The target is a DUF2384 domain-containing protein from Alphaproteobacteria, or possibly one domain of it.

Target sequence: MEQKEIERSFARLFSSEDGKKVLAWLQVMTFQRVQGAGTPEDQLRYMEGQRAMVATILRLIDRGRKG

Starting minibinder, 84 residues: SAEKIAEIDRLAARLAELANSGELTPDQDEELFVQLASLAVESEELYRAVASRLHEAARKSPENRPFFLRRAALIARFYRNTYQ

Backbone model:
Amino acid sequence: MEQKEIERSFARLFSSEDGKKVLAWLQVMTFQRVQGAGTPEDQLRYMEGQRAMVATILRLIDRGRKG
Amino acid sequence: SAEKIAEIDRLAARLAELANSGELTPDQDEELFVQLASLAVESEELYRAVASRLHEAARKSPENRPFFLRRAALIARFYRNTYQ
Repeated sequence: MEQKEIERSFARLFSSEDGKKVLAWLQVMTFQRVQGAGTPEDQLRYMEGQRAMVATILRLIDRGRKG
Repeated sequence: SAEKIAEIDRLAARLAELANSGELTPDQDEELFVQLASLAVESEELYRAVASRLHEAARKSPENRPFFLRRAALIARFYRNTYQ
């Protein structure tokens, strides 16, 4: 599958009503959570990975909207 | 729509009541906020309604103002990410 076709699929999927709700859920689950004092360093790195995946999804959506 | 605005009013009021009483659990916070965020990304009208109620809660509760302002900022970010 061509990279641009993948990007357009993300933009189309997440512009649907269900897609918007799923994106909202993903953003709450990764960006709302606040790491407490004493959170182990490996848990912090794992959470950073989750945020990076959501950021990748957002970038794909944005690229798919731009053509 | 009037139906979804009424739902936003109810959810925001419950979040504020629990936060202000000190009885809000992390699970309740997450569940209520997911529902508010899901409504906020449906349209500009619903986004403005959610943002308005969170800012009002912040104005009414000096003790919890940072809590409500953070959630208002997150809602703005999520809305922007959905439409930009």

The site is mostly helical. Target Ala24, Trp25, Val28, Met29 and Phe31 offer nonpolar surface, with Lys20 and Lys21 at one end, Gln32 and Arg33 at the other, and Gln27 and Arg65 alongside. The binder meets it with helices 2 and 4. All structures and shifts in binding described here come from computation, not measurement. Each candidate is compared with the parent sequence, the best design up to that point.

## Candidate 1: Arg70Val

Arg70, on binder helix 4, hydrogen-bonds to the backbone of target Phe31 and Gln32. With valine, computed binding goes down sharply. The variant cannot be placed reliably on the target, perhaps because valine lacks arginine's reach and hydrogen-bond donors. Arginine stays.

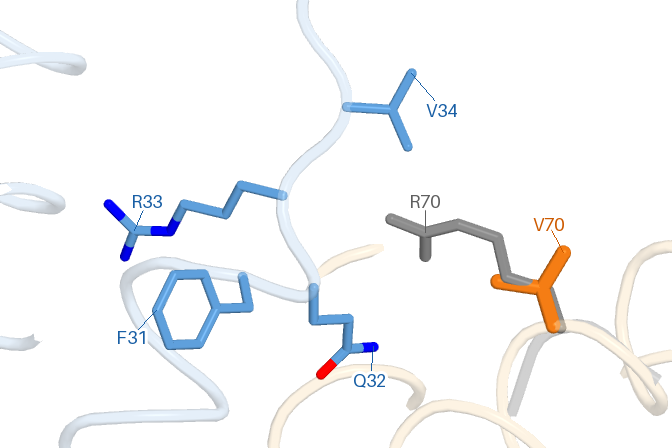
Arg70Val laid onto the parent's pose near target Phe31, Gln32 and Arg33, with the old side chain gray, the new orange and target residues blue. Dashes in these pictures mark polar contacts in a single prediction; the text counts only contacts that most of the models share.

## Candidate 2: Phe78Ile

Phe78, on binder helix 4, lies against target Gln27, Val28 and Phe31. The isoleucine variant is predicted to bind far better and becomes the parent sequence. Ile78 contacts target Ala24 and Gln27, while hydrogen bonds from binder Asp29 to target Gln32 and binder Arg70 to target Phe31 disappear. A smaller, branched side chain probably fits well enough to outweigh those losses.

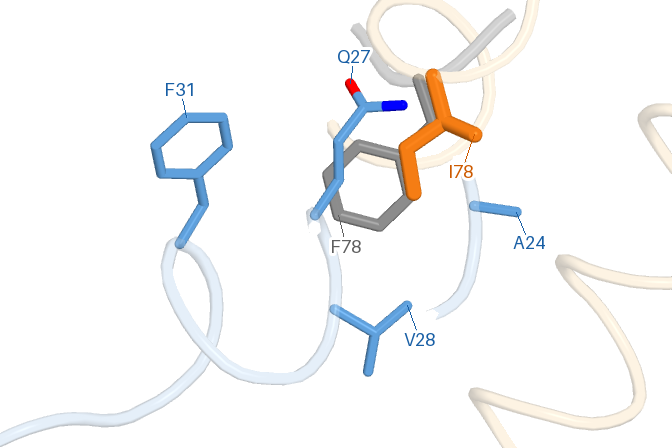
Phe78Ile beside target Ala24, Gln27, Val28 and Phe31.

## Candidate 3: Phe33Tyr

On binder helix 2, Phe33 rests on target Val28 and Gln32. Adding a hydroxyl is computed to be strongly unfavorable, and the change is dropped. Tyr33 keeps only Gln32, and the binder loses a salt bridge to target Arg33, packing against Trp25 and a hydrogen bond to Lys20. The hydroxyl may be hard to accommodate without shifting the interface.

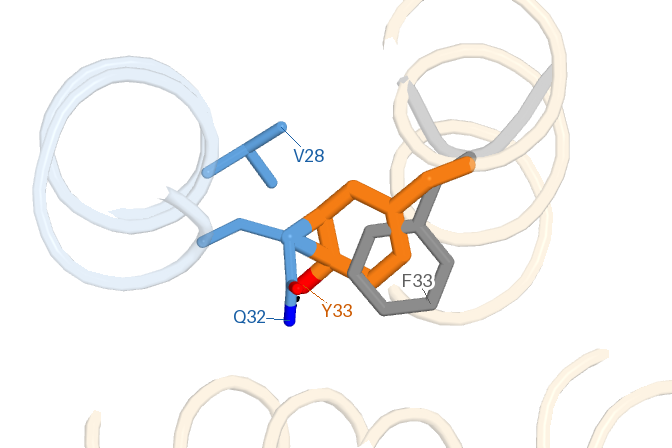
Phe33Tyr near target Val28 and Gln32, with the old binder laid onto the new pose.

## Candidate 4: Thr82Val

Thr82, late in binder helix 4, touches target Lys20 and hydrogen-bonds through its backbone to target Arg65. Valine is inferior by the score and is not kept. It preserves both contacts and adds target Leu23. Its binder neighbors gain contacts with target Gln27, but binder Asn81 loses its backbone bond to Arg65. Since valine resembles threonine in shape, the hydroxyl may matter.

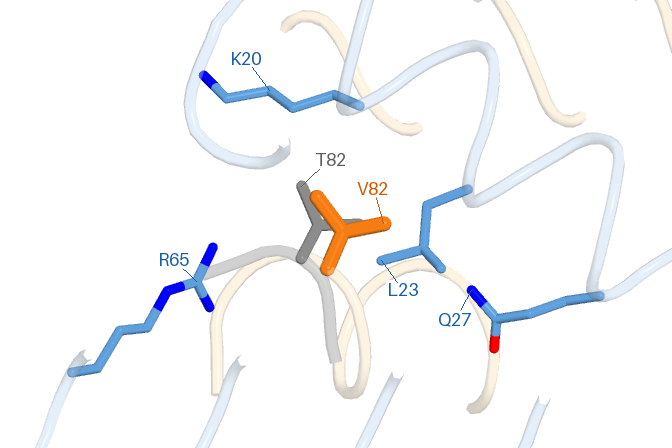
Thr82Val among target Lys20, Leu23, Gln27 and Arg65.

## Candidate 5: Ser38Val

Ser38, on binder helix 2, only grazes target Lys21. Valine is expected to enhance affinity and is carried forward. It packs against Lys21, probably suiting the lysine's hydrocarbon stem better than serine does. Binder Asp29 regains its bond to target Gln32, although binder Glu42 loses its packing and salt bridge with Lys21.

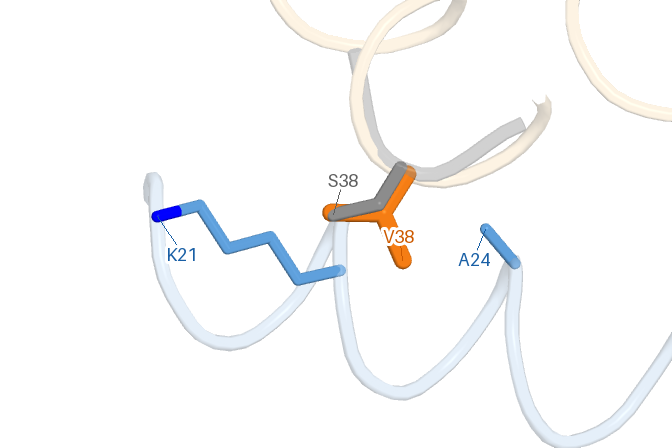
Ser38Val beside target Lys21 and Ala24.

## Candidate 6: Val34Met

Val34, on binder helix 2, contacts target Trp25 and Val28. Methionine leaves computed binding about level, so valine remains. The longer chain also reaches target Met29, a gain perhaps offset by the cost of ordering it.

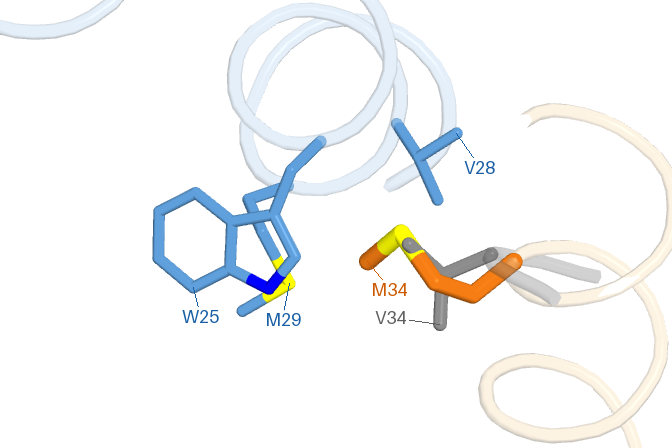
Val34Met with target Trp25, Val28 and Met29.

## Candidate 7: Thr82Asp

Binder Thr82 still touches target Lys20, with its backbone bonded to target Arg65. The aspartate variant is predicted to bind far worse and is set aside. It keeps those contacts and adds target Leu23, while binder Asp29 loses its bond to target Gln32. Charge beside a leucine may be costly, and, like valine, aspartate removes the hydroxyl.

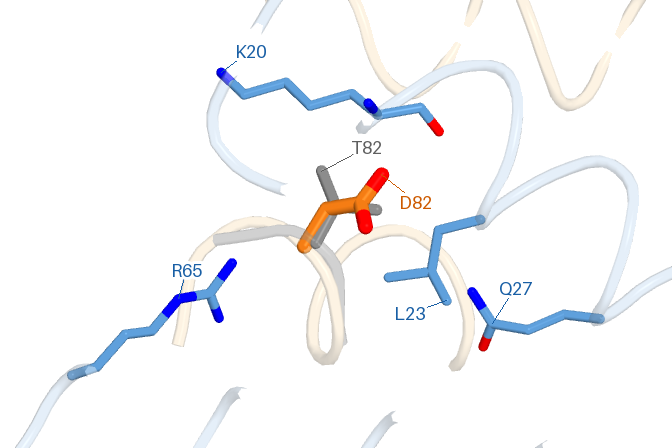
Thr82Asp among target Lys20, Leu23, Gln27 and Arg65.

## Candidate 8: Glu30Asp

In the current parent sequence, Glu30 on helix 2 only brushes target Met29, Gln32 and Arg33. Shortening it is computed to be neutral, and glutamate stays. Asp30 forms a salt bridge with Arg33, which may do little more than repay the cost of shedding water.

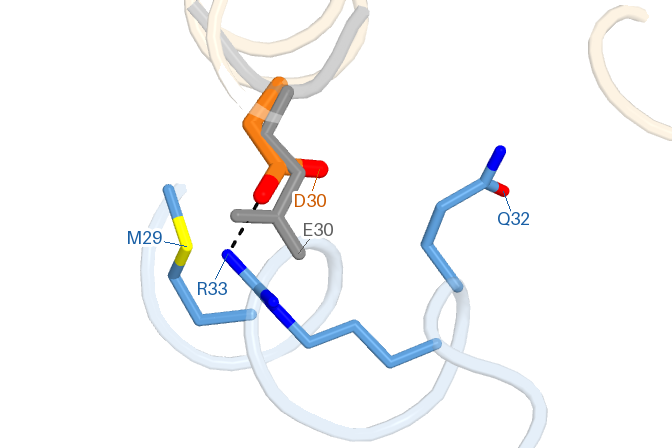
Glu30Asp near target Met29, Gln32 and Arg33.

## Candidate 9: Arg71Lys

Arg71, on binder helix 4, makes marginal contact with target Gln32. Lysine is equivalent by the score and is not adopted. It hydrogen-bonds to Gln32 as binder Asp29 stops doing so, apparently an even exchange.

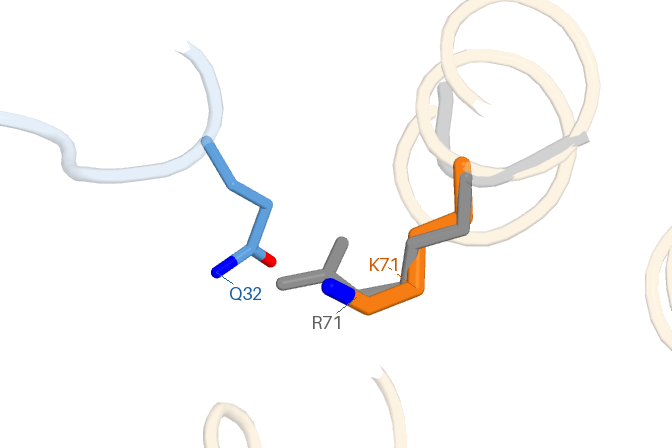
Arg71Lys beside target Gln32.

## Candidate 10: Val38Ile

Binder Val38 sits against target Lys21. Isoleucine is expected to leave affinity much the same, so valine is retained. Ile38 meets the same lysine, suggesting that valine already supplies the useful nonpolar surface.

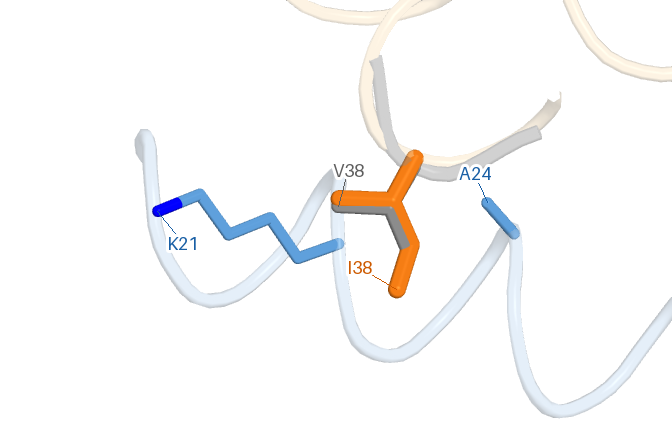
Val38Ile beside target Lys21 and Ala24.

## Candidate 11: Asp29Ser

Asp29, on binder helix 2, hydrogen-bonds to target Gln32. With serine, computed binding hardly moves, and the parent sequence stands. Ser29 scarcely reaches Gln32, so this bond appears dispensable.

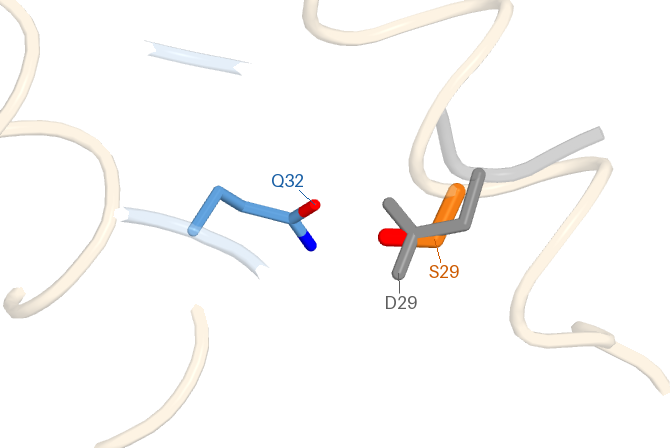
Asp29Ser near target Gln32.

## Candidate 12: Pro26Ile

Pro26, early in binder helix 2, has no consistent contact with the target. The isoleucine variant is predicted to bind about as well, and proline stays. Isoleucine finds no lasting partner either, which probably explains the indifference.

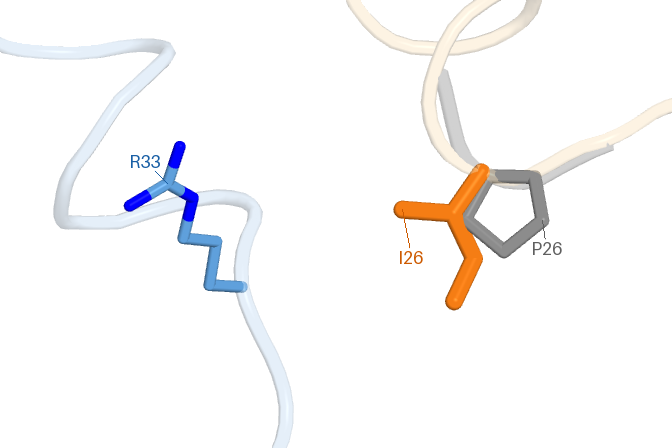
Pro26Ile with target Arg33.

## Candidate 13: Glu42Gln

Glu42, on binder helix 2, now only skims target Lys20 and Lys21. Removing its charge is computed to make little difference, and the change is not kept. Gln42 leans on Lys21 while binder Leu74 loses contact with target Gln32, effects that may cancel.

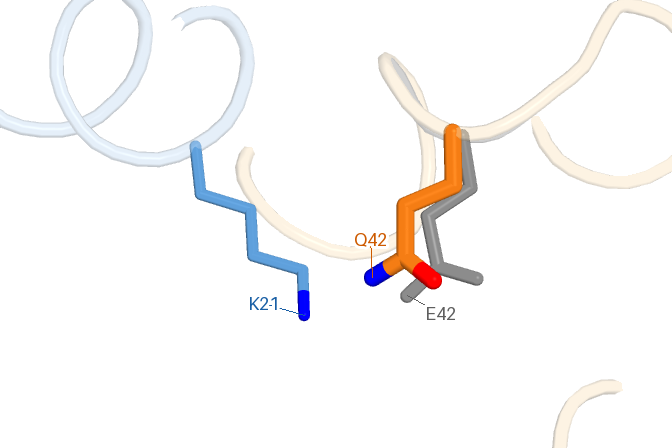
Glu42Gln beside target Lys21.

## Candidate 14: Arg70Leu

In this parent sequence, Arg70 hydrogen-bonds to the backbone of target Gln32. Leucine is expected to reduce affinity greatly and is rejected. It makes no stable target contact, and binder Leu74 also parts from Gln32. As with valine, the likely problem is that a shorter, nonpolar side chain cannot bond to the target backbone.

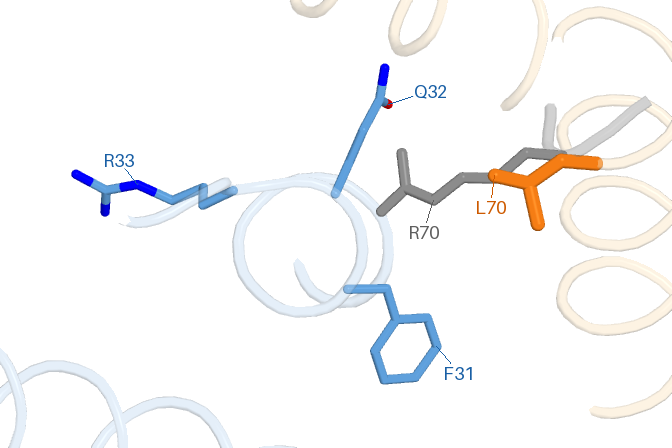
Arg70Leu near target Phe31, Gln32 and Arg33.

## Candidate 15: Phe33Met

Binder Phe33 lies against target Val28 and Gln32. Computed binding goes up with methionine, which enters the parent sequence. Met33 keeps only Gln32, but binder Leu74 now reaches Val28; binder Gln84 loses its backbone bond to target Arg65. Tyrosine also gave up Val28, so the difference may be that flexible methionine lets its neighbors settle closer.

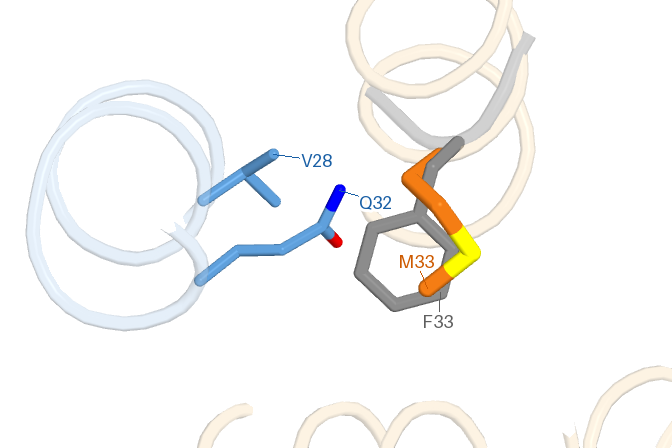
Phe33Met beside target Val28 and Gln32.

## Candidate 16: Val41Trp

Val41, on binder helix 2, contacts target Lys20 and Ala24. Tryptophan is far inferior by the score, so valine remains. Trp41 keeps only Lys20, and binder Tyr83 loses its hydrogen bond to that lysine, although binder Glu30 gains contact with target Val28. The large ring probably crowds this end of the site.

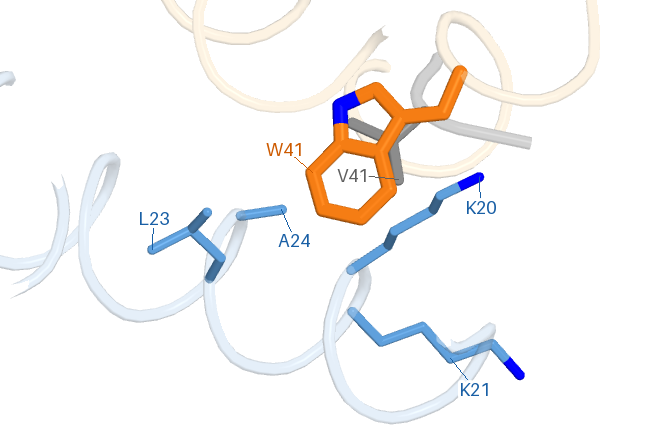
Val41Trp among target Lys20, Lys21, Leu23 and Ala24.

## The resulting design

The best design is candidate 15, carrying Phe33Met + Ser38Val + Phe78Ile. It is predicted to bind far better than the start, through a confidently modelled interface.

Final sequence: SAEKIAEIDRLAARLAELANSGELTPDQDEELMVQLAVLAVESEELYRAVASRLHEAARKSPENRPFFLRRAALIARIYRNTYQ

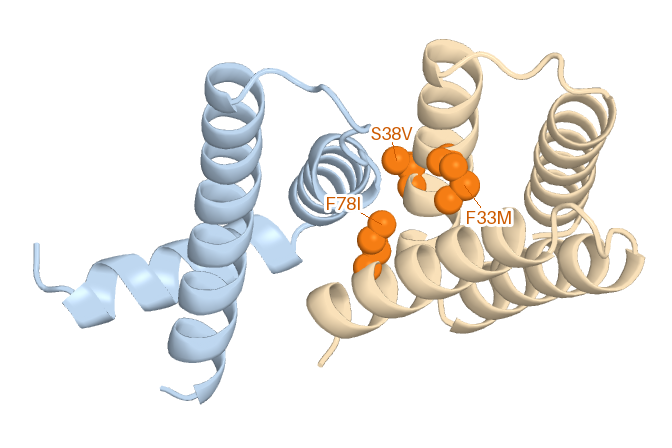
The final complex, with the target pale blue, the binder pale orange and the side chains of Phe33Met + Ser38Val + Phe78Ile as orange spheres.

The predictions favor moderately sized nonpolar side chains along the target helix: isoleucine at binder position 78 against target Ala24 and Gln27, methionine at 33 against Gln32, valine or isoleucine at 38 against Lys21, valine at 41 against Lys20 and Ala24, and valine or methionine at 34 against Trp25 and Val28.

Among polar binder residues, they favor Thr82 and Arg70, although the arginine's backbone bond is not among the final model's steady contacts. Binder Asn81 and Tyr83 also supply hydrogen bonds but are untested. The changes tried at binder positions 26, 29, 30, 42 and 71 matter little. The predictions argue against tyrosine at 33, a bulky ring at 41, aliphatic residues at 70, and valine or especially aspartate at 82.